User: A tryptophan sits beside a lysine on a helix of the DNA-binding transcriptional regulator DicC, where an antibody Fv is modelled to bind.

Target: MKKSEVLGYFGGVVKTAAALGTSKTTVSMWGEEVPWKWALLIQAVTAGALKYELHIPTVVIPGSDHNPPSNQRGIHENQA

Starting Fv: VH: QVQLVESGPGRVKPSQTLSLTCTVSGDSISNPRDLWNWIRQPAGKELEWIGRITAYGFTNYNPSLKSRVTISVDRSKNEFSLTLNSVTAADTAVYFCGRLNLLQGEAYWGQGTLVTVSS VL: AIQMTQSPSTLSASVGDRVTITCRASQDILYALAWYQQKPGKAPKLLIYDASKLQSGVPTRFSGSGSGTEFTLTISSLQPDDFASYYCQQILVLTTFGRGTKVEIK

The two are predicted to dock like this:
């Protein structure tokens, strides 16, 4: 899992850190490859959508039972 | 310290919808690094993973159940839920809810609730 | 989907025995494997995570090893409390449980 793909998915370091509940420093210190434990969490959080063309997920949508907004095509698909 | 309790009807008629709620106490459901899971186990059989949800509504489902399963989260109530449509006798099992944290290597499961699918 | 082949399905053993349970993954899962203990009527309890890391409060007679496609849970000296079912779980791609190993008194 490439750091650049993750940053593209979430919309940069700040938004990635917010989505994963971690610090900007932690995300910034990743090398070209995301550490494998973080990669597991990111795969779970993104429903396996590592290669999607992405809009930034809204980090705070409590009580929404829906997946991310409808303008993200593949949101309903998980890699199985 | 974290406690998870499954609740819902113990009996569901065939072709109807099974609905369960997991109530979380002793900690908040709002940590985005936690994965909130449902598993089930028919009597004398193996564990089967049903699916999971994050605090922000990202879901993954077992491909064999995906067409019938919905998992949702209510952060204001500190709860998450399972809906399984079009049930049959094969869906009779003990259902467990759980919290997994992959980064810290933690897993906590509720005591389980038996759901029987019968006329 | 990643298939987990767990063996044996049933194992008869005595107190003091060394017990070995194996899980094989259908593809490379790195270290993304957990081991659980489950007693009848109870929820699963996490023993081992990341293939080999012992969960807090778990006795040191439990150990995990392996990576990639082959993994082992070892109980170095079986105790009365250890008669239970054991499951592996892969967590790399979604999640899959092994079919379990029932450890019975001989």
């Amino acid at each position: 899992m490439k750091k650049s793909e993750v940053l593209g998915y979430f919309g940069g370091v700040v938004k990635t850190a917010a989505a994963l509940g971690t610090s900007k420093t932690t995300v910034s210190m990743w090398g070209e490859e995301v550490p494998w434990k973080w990669a597991l969490l990111i795969q779970a959080v993104t429903a396996g959508a590592l290669k999607y063309e992405l809009h930034i997920p809204t980090v705070v949508i409590p009580g929404s039972d829906h997946n991310p907004p409808s303008n993200q095509r593949g949101i309903h698909e998980n890699q199985a | 310290q974290v406690q998870l309790v499954e609740s819902g009807p113990g009996r569901v008629k065939p072709s109807q919808t099974l609905s369960l709620t997991c109530t979380v106490s002793g900690d908040s459901i709002s940590n985005p690094r936690d994965l909130w899971n449902w598993i089930r186990q028919p009597a004398g059989k193996e564990l089967e993973w049903i699916g999971r949800i994050t605090a922000y509504g990202f879901t993954n489902y077992n491909p064999s159940l995906k067409s019938r399963v919905t998992i949702s989260v209510d952060r204001s109530k500190n709860e998450f839920s399972l809906t399984l449509n079009s049930v049959t006798a094969a869906d009779t099992a003990v259902y467990f809810c759980g919290r997994l944290n992959l980064l810290q290597g933690e897993a906590y499961w509720g005591q389980g609730t038996l759901v029987t699918v019968s006329s | 989907a990643i298939q987990m082949t767990q063996s044996p399905s049933t194992l008869s053993a005595s107190v003091g025995d060394r017990v070995t349970i194996t899980c094989r993954a259908s593809q490379d899962i790195l270290y993304a494997l957990a081991w659980y203990q489950q007693k009848p009527g109870k929820a699963p309890k996490l023993l081992i995570y990341d293939a080999s890391k012992l969960q807090s409060g778990v006795p040191t007679r439990f150990s995990g090893s392996g990576s990639g496609t082959e993994f082992t849970l070892t109980i170095s000296s079986l105790q009365p409390d250890d008669f239970a079912s054991y499951y592996c779980q892969q967590i790399l791609v979604l999640t899959t449980f092994g079919r379990g190993t029932k450890v019975e008194i001989k």

How should I read its mutants?

Expert: Every structure and binding effect here is computed, not measured. Each mutant builds on, and is compared with, the best design so far. Numbering runs sequentially along each chain, and residues not marked heavy-chain or light-chain are DicC's.

User: What does heavy-chain p.Gly57Thr + p.Tyr61Leu do? Neither original residue steadily touches DicC.

Expert: Predicted binding is unchanged, so the starting design stays. The pose shifts, but the threonine makes no lasting contact and the leucine only grazes Asn78, probably too little to matter.

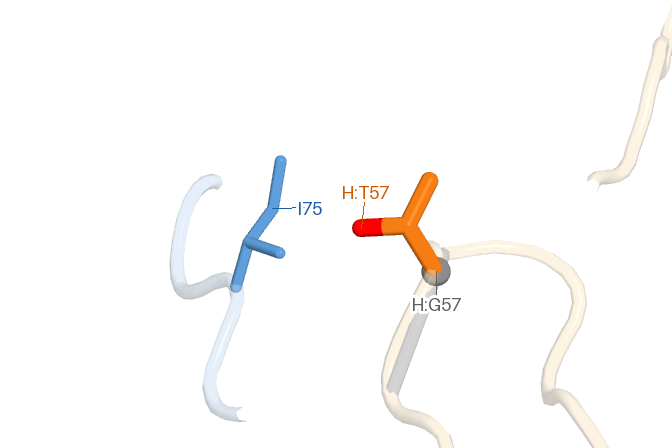
Heavy-chain p.Gly57Thr near Ile75, with old side chains gray, new ones orange and target residues blue. The close-ups each come from a single predicted structure, whose polar contacts are dashed; the description keeps to bonds found in a majority of the models.

User: And light-chain p.Leu92Thr + p.Val93Arg? The leucine packs against Leu40, and the valine brushes Gln43.

Expert: The pair is predicted to be neutral and is set aside. In a shifted pose, the threonine only skims Leu40 and Gln43, while the arginine rests against Gln43. Loss and gain may cancel.

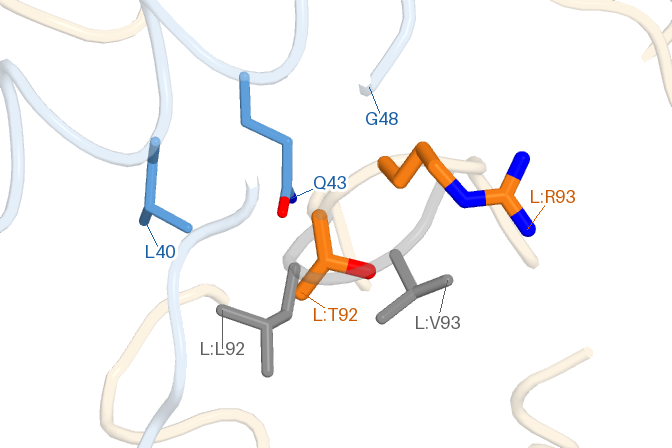
Light-chain p.Leu92Thr + p.Val93Arg with Leu40, Gln43 and Gly48.

User: Heavy-chain Leu102, in CDR-H3, touches Leu40 and hydrogen-bonds to Lys37 through its backbone. What about p.Leu102Ile?

Expert: Predicted affinity increases, making this the best design so far. Isoleucine keeps both contacts and also packs against Lys37, while a shift in pose brings light-chain Leu30 onto Leu54. Branching nearer the backbone may fit this nonpolar patch better.

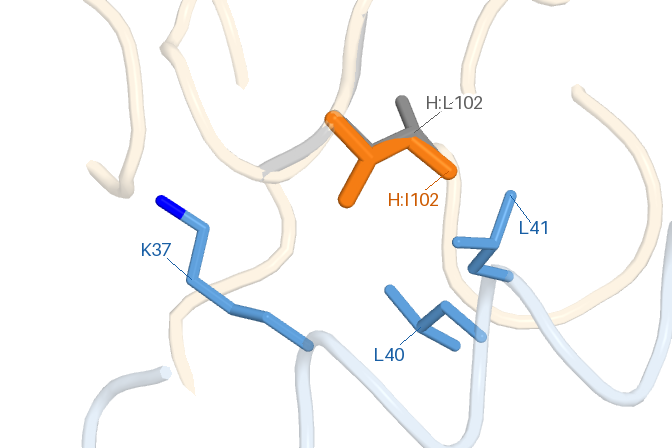
Heavy-chain p.Leu102Ile with Lys37, Leu40 and Leu41.

User: What if that isoleucine, lying against Lys37 and Leu40, undergoes heavy-chain p.Ile102Gln?

Expert: Predicted binding is reduced, so isoleucine stays. Glutamine retains the backbone hydrogen bond but loses both packing contacts. A polar amide probably suits Leu40 and the hydrocarbon stem of Lys37 poorly.

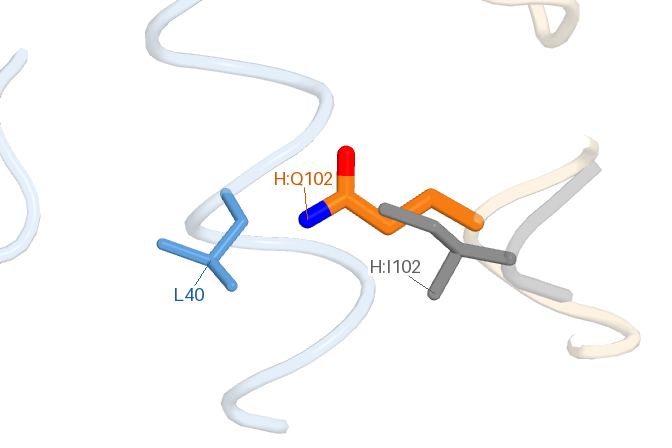
Heavy-chain p.Ile102Gln beside Leu40.

User: Next is heavy-chain p.Tyr56Gly + p.Leu103Arg with light-chain p.Lys53Ala. The tyrosine grazes Ala18 and Ala19. The leucine contacts Lys37, Trp38 and Leu41, with a backbone hydrogen bond to Lys37, and the lysine sits near Lys37's like charge.

Expert: Together they are predicted to be deleterious and are dropped. The pose moves, glycine and alanine make no steady contact, and arginine keeps only packing against Lys37. Losing nonpolar cover over Trp38 and Leu41 is a plausible cause, though no substitution is isolated.

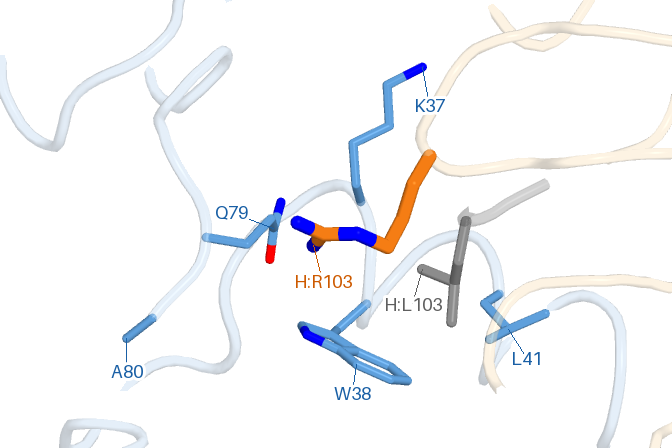
Heavy-chain p.Leu103Arg with Lys37, Trp38 and Leu41.

User: How about heavy-chain p.Arg33Gln + p.Phe58Glu? The arginine hydrogen-bonds to Gly21's backbone and leans on Trp38 and Leu41; the phenylalanine covers Val45 and Ala47.

Expert: Predicted binding is improved, and both carry forward. Glutamine hydrogen-bonds to the backbones of Leu20 and Gly21 and still touches Leu41, while glutamate keeps only Val45. The amide may suit the exposed backbone at this helix end, but either substitution could be responsible.

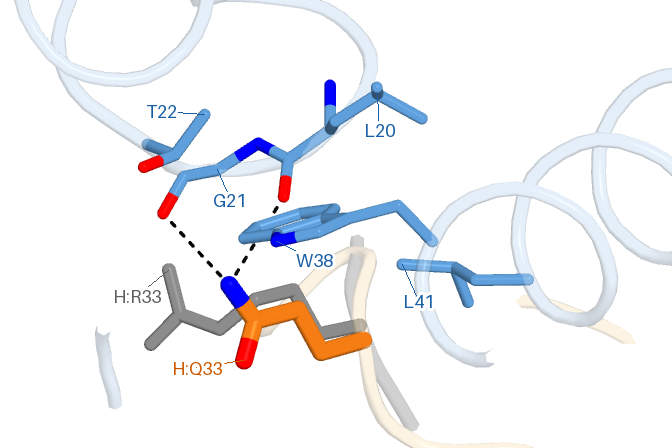
Heavy-chain p.Arg33Gln with Leu20, Gly21, Trp38 and Leu41.

User: Light-chain Leu92, in CDR-L3, now rests on Leu40 and Tyr52. What follows from p.Leu92Tyr?

Expert: This substitution is predicted to be beneficial and is kept. Tyrosine packs against Leu40, Tyr52 and Leu54, hydrogen-bonds to the backbones of the last two, and bonds to Gln43 through its own backbone. Its ring and hydroxyl likely suit a loop offering both nonpolar side chains and free backbone groups.

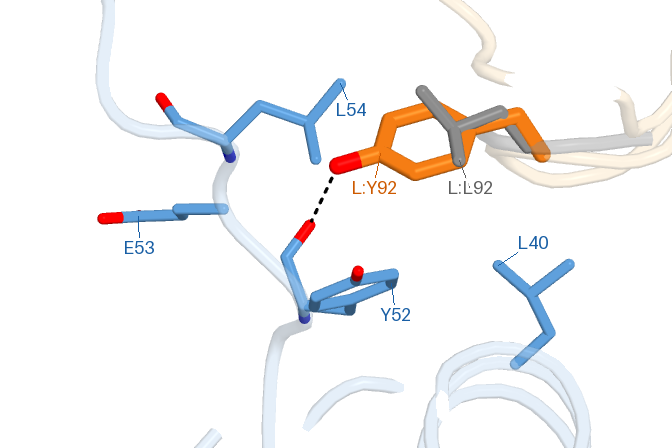
Light-chain p.Leu92Tyr with Leu40, Tyr52 and Leu54.

User: Consider heavy-chain p.Asn60Phe + p.Ile102Glu with light-chain p.Val93His. The asparagine skims Ala44 and Ala47, the isoleucine holds Lys37 and Leu40, and the valine brushes Gln43.

Expert: Predicted affinity decreases sharply, and the mutant is discarded. No reliable pose emerges, so its contacts are unknown. A charge against Leu40 may be costly, in keeping with the glutamine result, but the other substitutions could contribute.

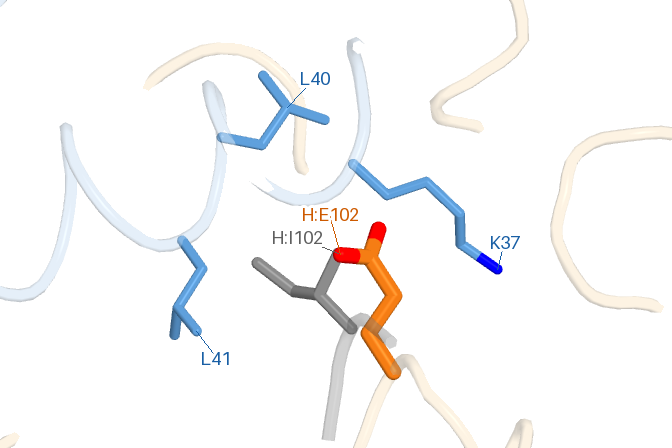
Heavy-chain p.Ile102Glu laid onto the earlier design's pose, with Lys37, Leu40 and Leu41.

User: Light-chain Tyr31 lies against Trp36. What does p.Tyr31Lys do?

Expert: It reduces predicted binding, so tyrosine remains. Lysine still touches Trp36, so the contacts alone don't explain the result. A flexible chain may match the flat indole less well than a ring does.

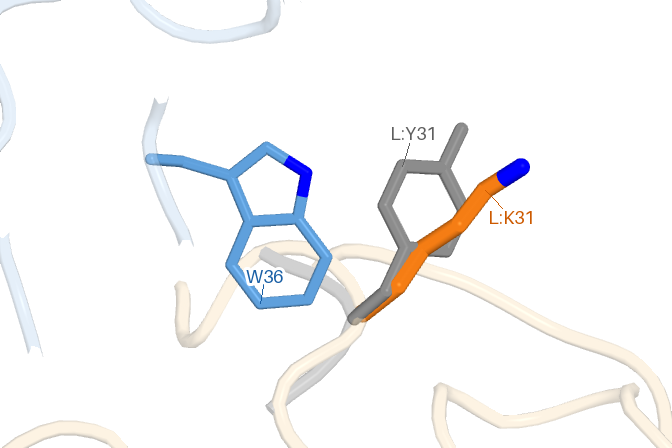
Light-chain p.Tyr31Lys beside Trp36.

User: And heavy-chain p.Glu58Arg + p.Leu100Phe with light-chain p.Val93Asn? The glutamate touches Val45, the leucine has no steady partner, and the valine grazes Gln43.

Expert: Predicted affinity increases, giving a new best design so far. The replacements make much the same contacts as before. Elsewhere, heavy-chain Asn60 gains a hydrogen bond to Ala44's backbone, and light-chain Tyr31 bonds to Arg73's backbone and packs against His76. The benefit may be indirect and cannot be assigned to one substitution.

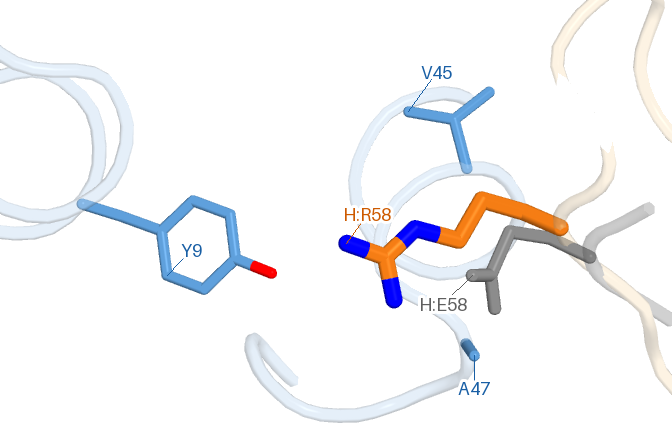
Heavy-chain p.Glu58Arg with Tyr9, Val45 and Ala47.

User: Light-chain Lys53 is still near the positive Lys37. What about p.Lys53Arg?

Expert: Predicted binding is unchanged, and lysine stays. Arginine no longer crowds Lys37 and just reaches His76, which suggests the repulsion costs little.

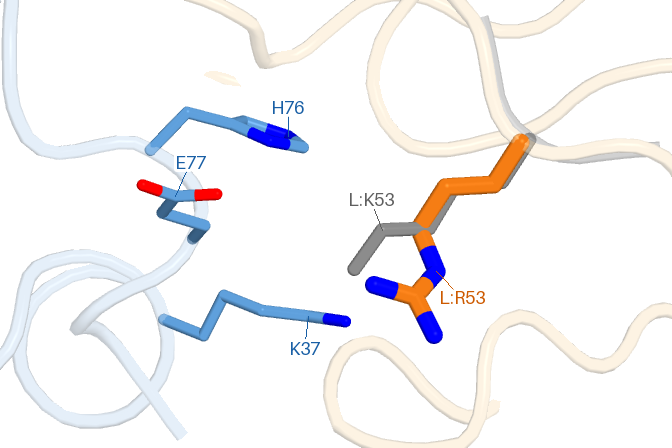
Light-chain p.Lys53Arg with Lys37, His76 and Glu77.

User: Light-chain Asp50 packs against Trp36 and Lys37, forming a salt bridge with the latter. How does p.Asp50Ser fare?

Expert: It is predicted to be neutral and is not retained. Serine keeps Trp36 and hydrogen-bonds to Lys37 and Glu77, perhaps compensating for the lost salt bridge.

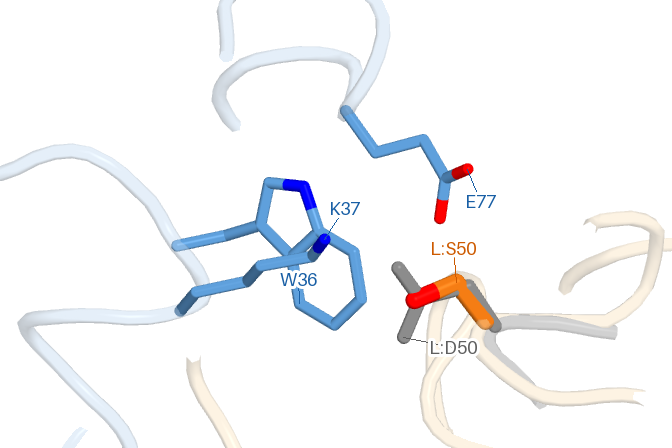
Light-chain p.Asp50Ser with Trp36, Lys37 and Glu77.

User: Light-chain Leu30 touches Trp36, Leu54, Gln72 and Arg73. What happens with p.Leu30Tyr?

Expert: Predicted affinity holds steady, so leucine remains. Tyrosine keeps Trp36 and Leu54, but the Fv loses contacts with Gln72, Arg73 and His76. That stretch of DicC may contribute little.

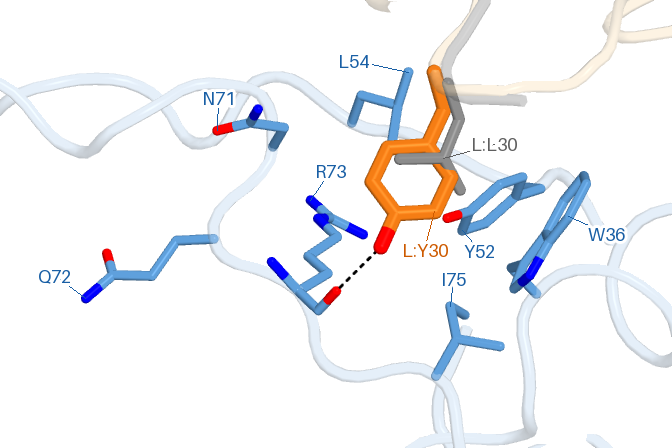
Light-chain p.Leu30Tyr with Trp36, Leu54, Gln72 and Arg73.

User: And light-chain p.Leu30Asn, replacing the same leucine?

Expert: Predicted binding is again unchanged, and leucine stays. Asparagine packs only against Leu54 but adds a hydrogen bond to Tyr52. The position seems to accept varied chemistry.

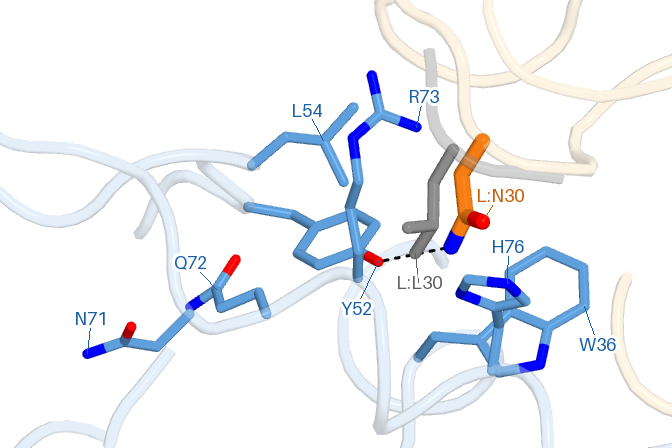
Light-chain p.Leu30Asn with Trp36, Tyr52 and Leu54.

User: What about heavy-chain p.Ile102Pro with light-chain p.Asn93Tyr? The isoleucine packs against Leu40, and the asparagine skims Gln43.

Expert: The combination is predicted to be deleterious and is left behind. Proline makes a backbone hydrogen bond to Lys37 but loses Leu40, while tyrosine settles against Gln43. Hydrogen bonds to the backbones of Ala44 and Arg73 also vanish. Losing Leu40 may matter, as with glutamine, though neither substitution is isolated.

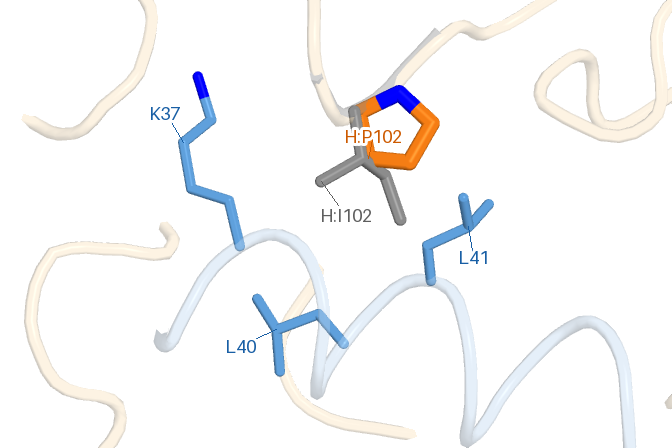
Heavy-chain p.Ile102Pro with Lys37, Leu40 and Leu41.

User: Which design is best overall?

Expert: The one with heavy-chain p.Arg33Gln + p.Phe58Arg + p.Leu100Phe + p.Leu102Ile and light-chain p.Leu92Tyr + p.Val93Asn. Its predicted binding is greatly improved over the start, and its interface is confidently modelled.

Final Fv: VH: QVQLVESGPGRVKPSQTLSLTCTVSGDSISNPQDLWNWIRQPAGKELEWIGRITAYGRTNYNPSLKSRVTISVDRSKNEFSLTLNSVTAADTAVYFCGRFNILQGEAYWGQGTLVTVSS VL: AIQMTQSPSTLSASVGDRVTITCRASQDILYALAWYQQKPGKAPKLLIYDASKLQSGVPTRFSGSGSGTEFTLTISSLQPDDFASYYCQQIYNLTTFGRGTKVEIK

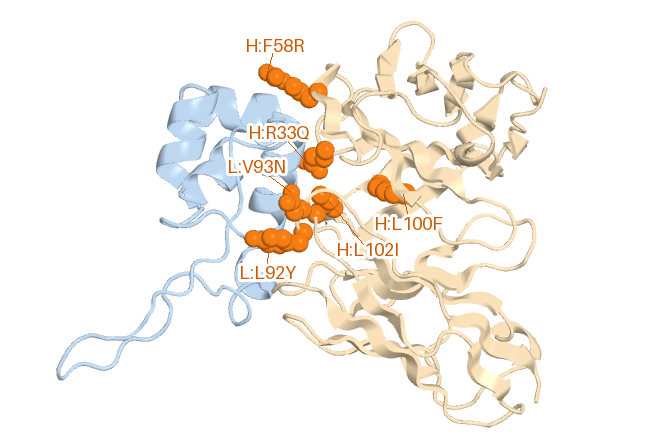
The final complex, with DicC pale blue, the Fv pale orange and side chains differing from the start as orange spheres.

User: So what does DicC want from a binder?

Expert: The predictions favor nonpolar cover of the helix running from Trp36 to Val45: heavy-chain Ile102 on Leu40 and, less certainly, heavy-chain Leu103 over Lys37, Trp38 and Leu41. They favor tyrosine at light-chain 31, against Trp36, and at light-chain 92, where it both packs and hydrogen-bonds along Tyr52 to Leu54. Heavy-chain Gln33, bonding to the Leu20 and Gly21 backbones, also appears suitable, though its effect is not isolated.

Light-chain 30, 50 and 53 tolerate the single substitutions tried. The predictions argue against glutamine at heavy-chain 102 and lysine at light-chain 31. On evidence from combined mutants only, they also suggest avoiding glutamate or proline at heavy-chain 102 and arginine at heavy-chain 103.